Q: The target is a bacterial toxin-antitoxin system TumE family protein: MLILKLLSDADFIVSYEVHDYRQWDRGFYYNIRIVFIDSSMLIAREYIDEPQRDYSFHWQNSDNKLLKRWDNAPHYRELMTFPYHMHMESWVIESMVVSLEDVLTQIEGILKDKKS

The starting antibody Fv, with heavy (HC) and light (LC) chains each numbered sequentially, is: VH: QVQLPESGPRLVKPSETLSLTCSVSGESISSRDYLWTWIRQHPGKGLEWIGNINGRGFKLYSPSLKTRLTISIDTSKNQFYLRLNSATAADTAVYYCARLDISPEGYIKQLGGLDVWGQGTTVTVSS VL: DIVMTQSPLSLPVTPGEPASISCRSSQSLSESNINSSLDWYLQKPGQSPQLLIYLISNRYSGVPDRFSGSGSGTYFTLKISRVEAEDVGVYYCMQLSLVSYTFGQGTKVEIK

The predicted pose of the binder on its target:
Amino acid sequence: MLILKLLSDADFIVSYEVHDYRQWDRGFYYNIRIVFIDSSMLIAREYIDEPQRDYSFHWQNSDNKLLKRWDNAPHYRELMTFPYHMHMESWVIESMVVSLEDVLTQIEGILKDKKS
Amino acid sequence: QVQLPESGPRLVKPSETLSLTCSVSGESISSRDYLWTWIRQHPGKGLEWIGNINGRGFKLYSPSLKTRLTISIDTSKNQFYLRLNSATAADTAVYYCARLDISPEGYIKQLGGLDVWGQGTTVTVSS
Amino acid sequence: DIVMTQSPLSLPVTPGEPASISCRSSQSLSESNINSSLDWYLQKPGQSPQLLIYLISNRYSGVPDRFSGSGSGTYFTLKISRVEAEDVGVYYCMQLSLVSYTFGQGTKVEIK
């Protein structure tokens, strides 16, 4: 789905800010911050260089405290020992394929349940 | 027939706030198919995008203007607004409102264009 | 920001002859990237801009078929197969992306 349409249709989104954007012949990259009506924020990163797709969606409250994260790329600069690094990578990659739309649908459900 | 007349003060003093109104007629400003857009044109120069807004207040601002810029909307009046703080002579321009199509017929995943424009209003920032 | 550069900036024409205007972007526009687009606009003397072409090559409703758009990557072209007197004015390309919308400098088309 078109990202601009997706964000503009969502009644629980206030705004977004682009931190980085690149585009090329086989794909594009974005790093955007999406602000929600409760002042929480999603840091959304997606890298597409066909057929490769990597993503990281990091949802945090107004105090920068993690609420939930969805990604398919390992973020372990501190894994220095075999085999801990291998276990995390294989499990995470195989179990989930997640779009920005999926993430926003989950956040919408949480925000609207909290209000009711 | 959709129309987008701009209105507001034509002369603004430096350091004051530039404020404009776009009145939309011929359709609802709440439509999910469109973003309502401000564009300006400096004397003898080209076009510059300022920002856009939709019926629920979703906004995107030009990075160069965002620290001074507020765009707002009133769906009960079918109007959207531009406020640009701390005006300078560099803000002298013809200001247009325009409609951006984000759901073109037959292409759910495609951007359309700025398909309806106002007549434009000249704002001069001077002492 | 993506910078759009038009050429030529001034284009004198004779009615009945073809005209061509180019636009280069500082970043490539992939056809698989549905979150970016390129449009063409005409601002006739004393008028507001009007949409001619959206998404590189699609003519907006009511635009004559003598106008055509093409291009890929970083290079895009608007062509007028046979210029008419009402085609005079300033032509702009515009890119749209998630970060911003930017116009080229404009190409002034006038009868010589």
């Amino acid at each position: 789905m078109l990202i601009l349409k997706l964000l503009s249709d969502a009644d629980f989104i206030v705004s977004y800010e682009v931190h980085d954007y690149r585009q090329w012949d086989r794909g594009f990259y974005y790093n955007i911050r999406i602000v929600f009506i409760d002042s929480s924020m999603l840091i959304a990163r997606e890298y597409i260089d066909e057929p490769q797709r990597d993503y990281s969606f990091h949802w945090q409250n107004s105090d920068n405290k993690l609420l939930k994260r969805w990604d398919n790329a390992p973020h372990y600069r501190e894994l220095m020992t075999f085999p801990y690094h291998m276990h995390m990578e294989s499990w995470v990659i195989e179990s989930m394929v997640v779009s920005l739309e999926d993430v926003l649908t989950q956040i919408e459900g949480i925000l609207k349940d909290k209000k009711s | 027939q959709v129309q987008l007349p701009e209105s507001g003060p034509r002369l603004v003093k430096p350091s004051e706030t530039l404020s404009l109104t776009c009145s939309v007629s011929g359709e609802s400003i709440s439509s999910r198919d469109y973003l309502w857009t401000w564009i300006r044109q400096h004397p003898g120069k080209g076009l510059e995008w300022i920002g856009n807004i939709n019926g629920r207040g979703f906004k995107l601002y030009s990075p160069s203007l965002k620290t001074r810029l507020t765009i707002s909307i009133d769906t009960s009046k079918n109007q959207f607004y531009l406020r640009l703080n701390s005006a300078t002579a560099a803000d002298t321009a013809v200001y247009y409102c325009a409609r951006l199509d984000i759901s073109p017929e037959g292409y759910i995943k495609q951007l359309g264009g700025l398909d309806v424009w106002g007549q434009g209003t000249t704002v001069t920032v001077s002492s | 920001d993506i910078v759009m550069t038009q050429s030529p900036l001034s284009l004198p024409v004779t009615p009945g002859e073809p005209a061509s205007i180019s636009c280069r972007s500082s970043q490539s526009l992939s056809e698989s990237n549905i979150n970016s687009s390129l449009d063409w606009y005409l601002q006739k003397p004393g008028q507001s801009p009007q949409l001619l072409i959206y998404l590189i090559s699609n003519r907006y409703s009511g635009v004559p078929d003598r106008f055509s758009g093409s291009g890929s990557g970083t290079y895009f072209t608007l062509k007028i197969s046979r210029v008419e007197a009402e085609d005079v004015g300033v032509y702009y390309c515009m890119q749209l992306s998630l970060v911003s919308y930017t116009f080229g400098q404009g190409t002034k088309v006038e009868i010589k």

A: All structures and binding effects discussed here are predicted by computation rather than measured in a laboratory.

Q: What does the swap HC I102L do?

A: It is predicted to be neutral. HC Ile102, in CDR-H3, rests against target Lys5, while leucine only grazes target Leu4, Lys5 and Ser8. A similar hydrophobic side chain seems tolerable, but the start remains the working design.

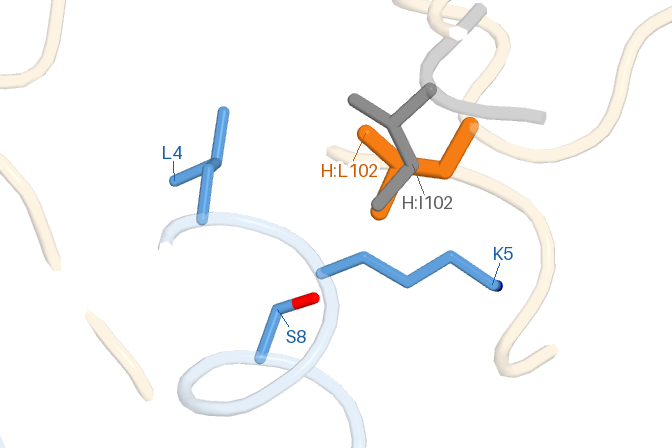
HC I102L, with the old side chain gray, the new one orange, and target Leu4, Lys5 and Ser8 blue. Here and below, any dashes link polar atoms that lie close in one sampled model; the discussion ignores those that don't recur across predictions.

Q: How about HC S103L with LC Q27K?

A: That variant ranks far worse. HC Ser103 hardly reaches target Lys5, and LC Gln27 hydrogen-bonds to the backbone of target Gln23. The variant cannot be placed reliably, and neither swap can be singled out.

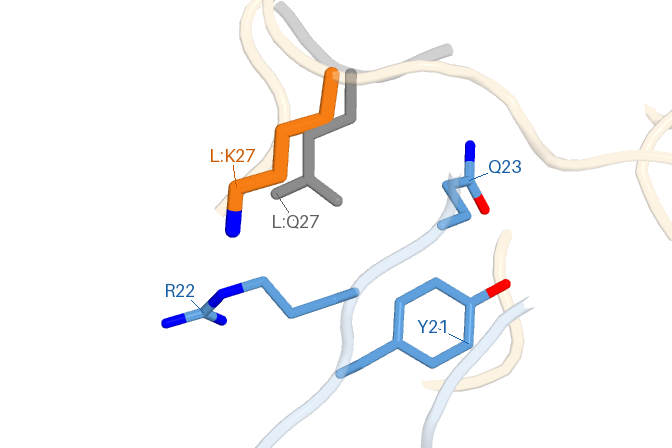
LC Q27K overlaid on the earlier pose, with target Tyr21, Arg22 and Gln23.

Q: And LC L98I?

A: It ranks about the same and is not kept. In CDR-L3, isoleucine preserves leucine's contacts with target Ile3 and Tyr21 and its backbone hydrogen bond to Tyr16, and adds Val18. This hydrophobic patch appears to accept either shape.

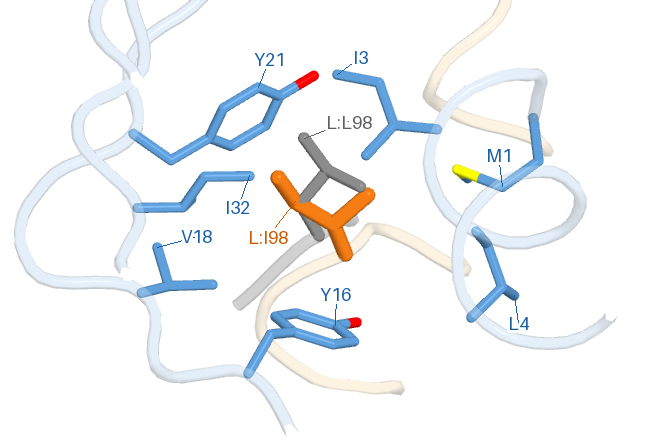
LC L98I among target Ile3, Tyr16, Val18 and Tyr21.

Q: What if LC N35I accompanies LC L98Y?

A: The pair ranks lower, with no dependable binding geometry. Isoleucine cannot supply the side-chain hydrogen bond from LC Asn35 to the backbone of target Ile3, and tyrosine may crowd the hydrophobic patch. Either could be responsible.

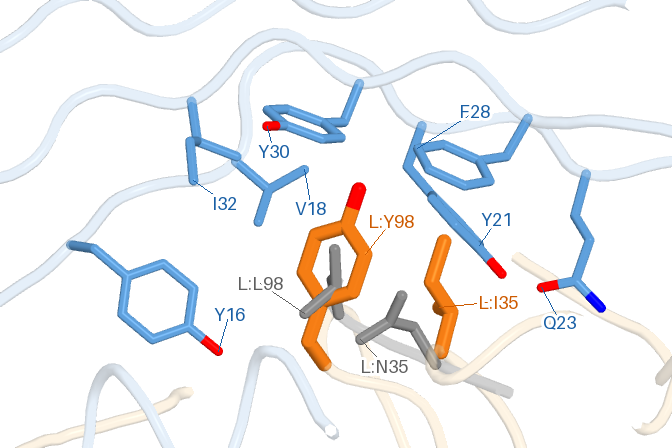
LC L98Y and N35I with target Tyr16, Val18, Tyr21 and Phe28.

Q: Does HC G57K matter?

A: The ranking is essentially unchanged, so glycine stays. Either residue at this CDR-H2 position merely brushes target Val14, which probably leaves the added charge little to do.

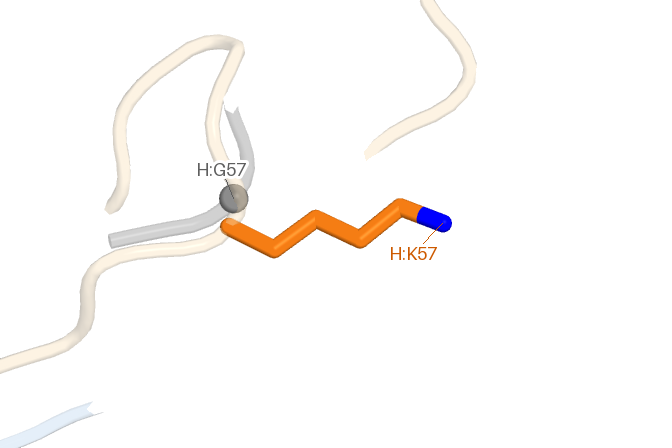
HC G57K, with no target residue close enough to be drawn.

Q: Next door, what about HC R56H?

A: It ranks worse. HC Arg56 lies against target Asp11, where a long, positive side chain plausibly suits the acid. Histidine is shorter and mostly uncharged, though its own contacts are uncertain.

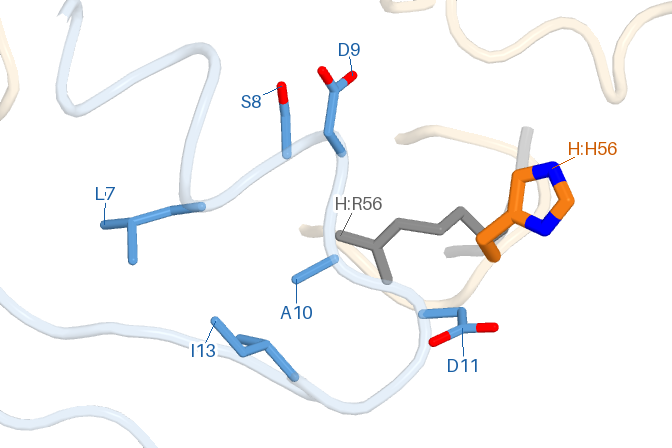
HC R56H near target Leu7 through Asp11 and Ile13.

Q: And HC R56M?

A: This ranks far worse and yields no trustworthy complex. Methionine is long and flexible but lacks arginine's charge and hydrogen-bond donors, suggesting that reach alone is insufficient beside target Asp11.

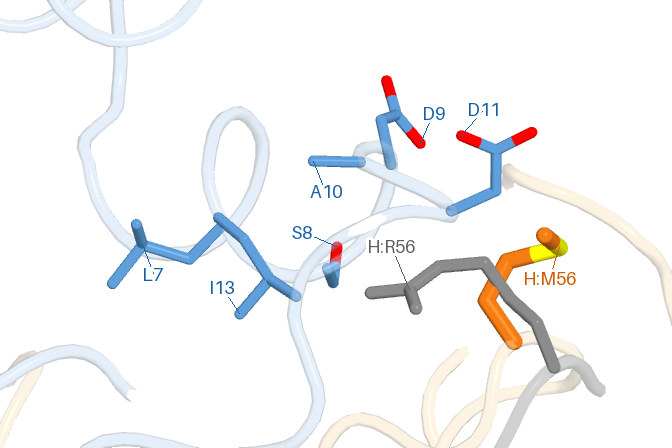
HC R56M overlaid on the earlier pose, near target Leu7 through Asp11 and Ile13.

Q: How does HC R32A fare?

A: It is predicted to be neutral and is not adopted. HC Arg32, in CDR-H1, hydrogen-bonds with target Lys5 and Asp9, whereas alanine only skims Asp9. A new bond from HC Ser103 to target Lys5 may compensate.

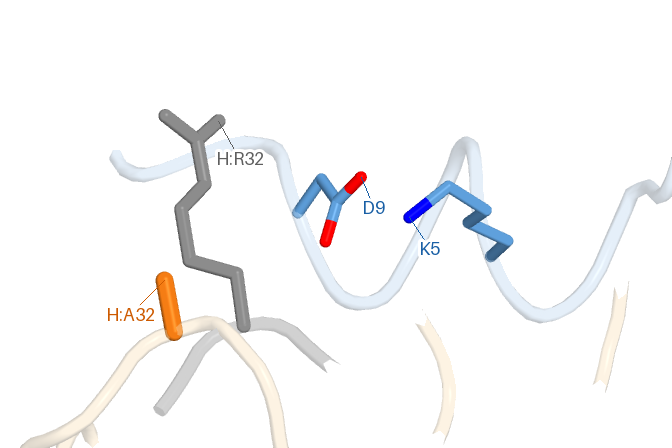
HC R32A beside target Lys5 and Asp9.

Q: What about HC R56F plus LC S97L?

A: Together they rank far lower, and their placement is unclear. The variant removes the arginine beside target Asp11 and enlarges LC Ser97, which scarcely meets target Tyr21. The earlier swaps make arginine's loss a likely cause, but leucine's share is unknown.

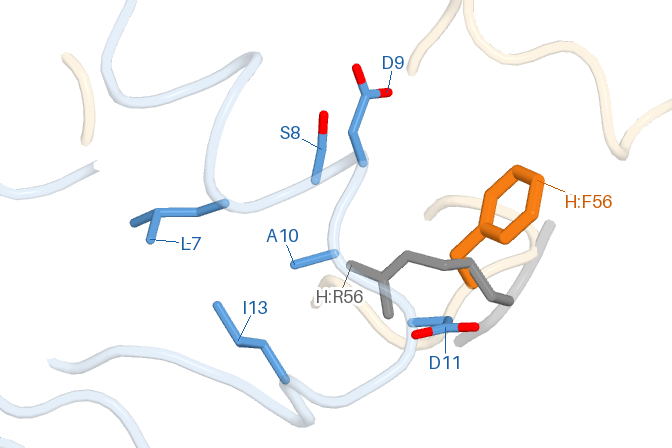
HC R56F overlaid on the earlier pose, near target Leu7 through Asp11 and Ile13.

Q: What does LC S97V do alone?

A: It ranks better and enters the working design. Valine settles against target Tyr21, probably offering the ring more nonpolar surface than serine does. Elsewhere, HC Phe58 gains contact with target Val14 and HC Ile102 with target Leu4, while LC Leu98 loses its backbone bond to target Tyr16.

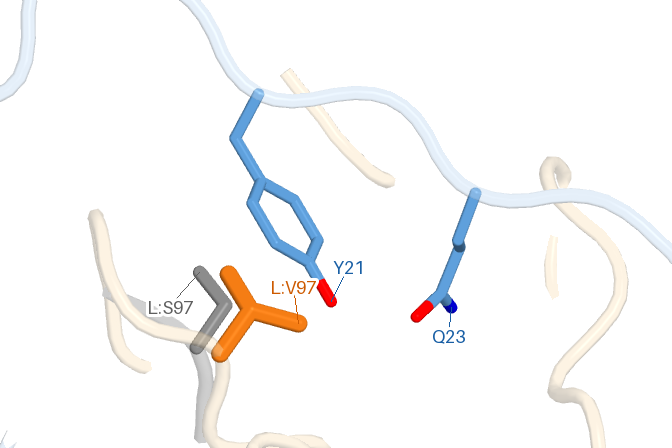
LC S97V beside target Tyr21 and Gln23.

Q: On that background, how does LC L98F compare?

A: It is predicted to be deleterious. Phenylalanine retains leucine's contacts with target Ile3, Val18 and Tyr21 and adds Tyr30 and Ile32. However, HC Arg56 loses a bond to the backbone of target Ala10, and HC Phe58 leaves target Ile13 and Val14. Extra bulk here may unsettle CDR-H2.

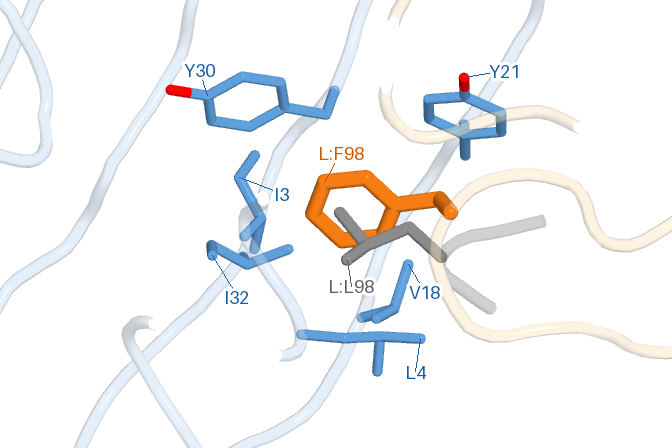
LC L98F among target Ile3, Val18, Tyr21, Tyr30 and Ile32.

Q: And HC R56Y with HC F58V?

A: The variant ranks worse. In the working design, HC Arg56 hydrogen-bonds to the backbone of target Ser8 and Ala10, and HC Phe58 covers target Ile13, Val14 and Ser15. The new contacts cannot be assigned, and although losing arginine again seems costly, valine may contribute.

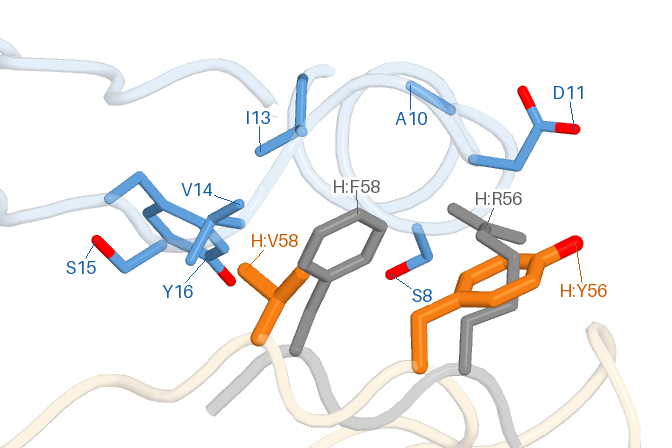
HC F58V and R56Y with target Ser8, Ala10, Asp11 and Ile13 through Tyr16.

Q: What about HC F58L?

A: It ranks higher and is carried forward. Contact shifts from target Ile13, Val14 and Ser15 to Ser15 and Tyr16, while HC Asn54 gains a hydrogen bond to target Ser8. A smaller, still hydrophobic side chain may let CDR-H2 seat more comfortably.

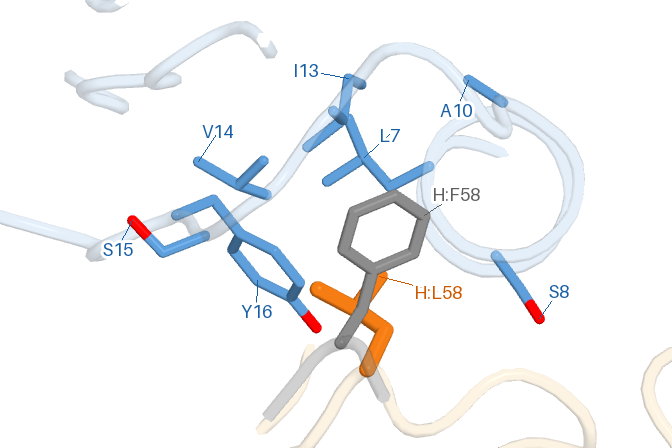
HC F58L near target Leu7, Ser8 and Ile13 through Tyr16.

Q: How do HC L60K and LC S30D fare together?

A: They rank far worse, leaving no credible arrangement to inspect. HC Leu60 leans on target Tyr16, and LC Ser30 on target Arg26. Lysine may spoil a hydrophobic contact, while aspartate could be repelled by target Asp25 despite the neighboring arginine. Their effects cannot be separated.

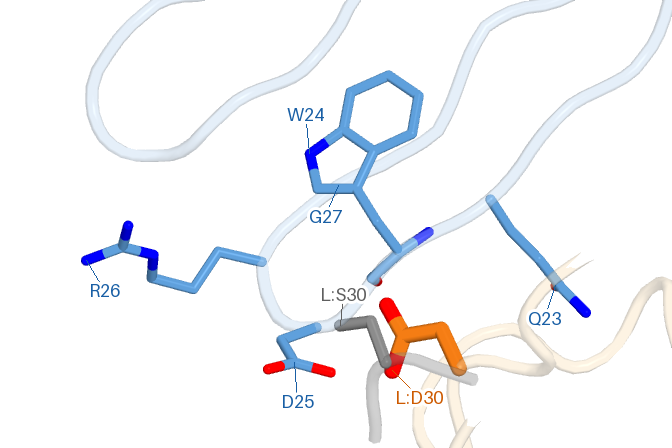
LC S30D beside target Gln23 through Gly27.

Q: What happens with LC V97N and LC V99G?

A: This variant ranks far better and becomes the working design. LC Asn97 keeps valine's contact with target Tyr21. LC Gly99 gives up contacts with target Leu4 and Tyr16 and only grazes Val18, but LC Leu98 now reaches target Leu4, and HC Leu58 target Leu7. Glycine may give CDR-L3 room to settle, although neither swap can be credited alone.

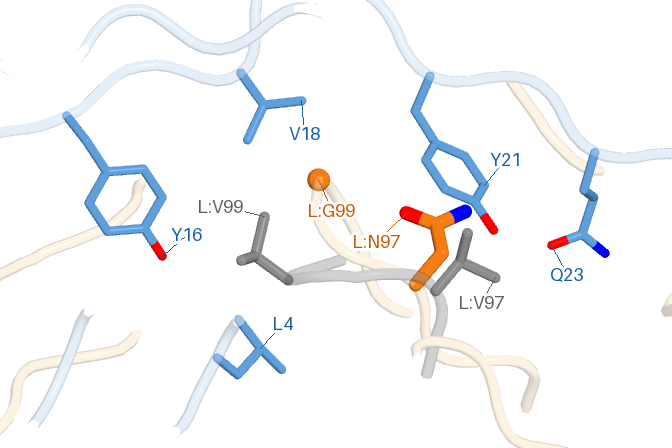
LC V99G and V97N with target Leu4, Tyr16, Val18, Tyr21 and Gln23.

Q: And HC I102E?

A: It is predicted to be strongly deleterious, with no reliable placement. Isoleucine rests on target Lys5, so a salt bridge might seem possible. Since leucine is tolerated, this site more likely needs nonpolar contact along the lysine's carbon chain.

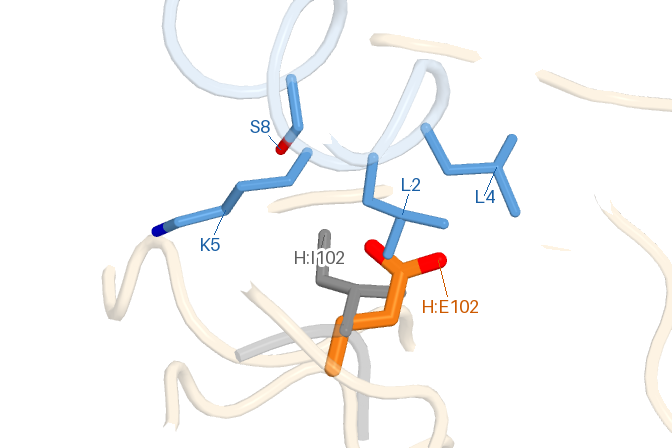
HC I102E overlaid on the earlier pose, with target Leu2, Leu4, Lys5 and Ser8.

Q: What does LC N35M do?

A: It ranks far lower. Methionine keeps contact with target Ile3 and adds Tyr21 and Phe28, but forfeits asparagine's hydrogen bond to the Ile3 backbone. Also in CDR-L1, LC Gln27 and Ser28 lose backbone bonds to target Gln23 and Trp24. The added hydrophobic contact apparently cannot replace this polar anchoring.

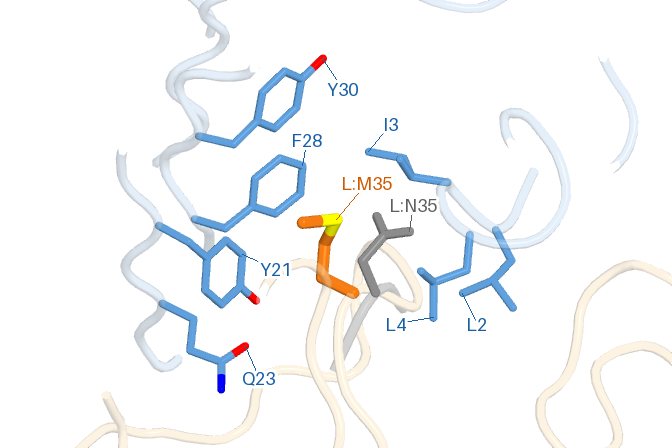
LC N35M among target Ile3, Tyr21, Gln23 and Phe28.

Q: Which design ranks highest overall?

A: The one carrying HC F58L, LC S97N and LC V99G ranks far better than the start and has a confidently predicted interface: VH: QVQLPESGPRLVKPSETLSLTCSVSGESISSRDYLWTWIRQHPGKGLEWIGNINGRGLKLYSPSLKTRLTISIDTSKNQFYLRLNSATAADTAVYYCARLDISPEGYIKQLGGLDVWGQGTTVTVSS VL: DIVMTQSPLSLPVTPGEPASISCRSSQSLSESNINSSLDWYLQKPGQSPQLLIYLISNRYSGVPDRFSGSGSGTYFTLKISRVEAEDVGVYYCMQLNLGSYTFGQGTKVEIK

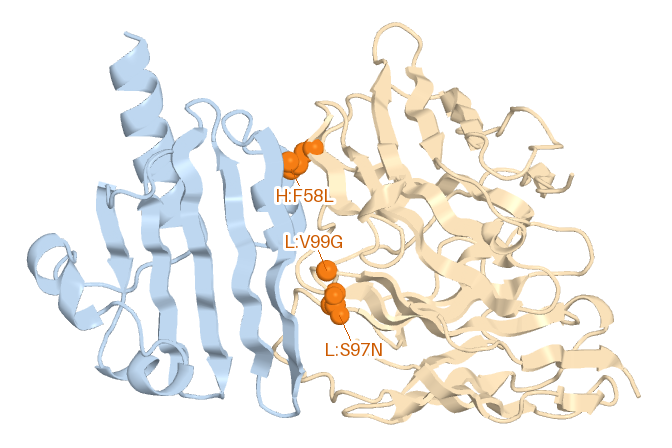
The final complex, with the target pale blue, the binder pale orange and side chains that differ from the start as orange spheres.

Q: What does this target want from a binder?

A: The predictions favor two polar anchors: HC Arg56, beside target Asp11 and bonded to the backbone of Leu7, Ser8, Ala10 and Ile13, and LC Asn35, bonded to the backbone of target Ile3. They also favor medium-sized aliphatic side chains, with HC Leu58 and Leu60 against target Tyr16, HC Ile102 against target Lys5, and LC Leu98 among target Ile3, Leu4, Tyr21 and Tyr30. That leucine does best flanked by LC Asn97 and Gly99 as a pair.

They disfavor replacing either anchor, putting an aromatic ring at LC position 98, or placing an acid at HC position 102. A side chain that touches more of the target can still rank lower, probably because it disturbs contacts elsewhere.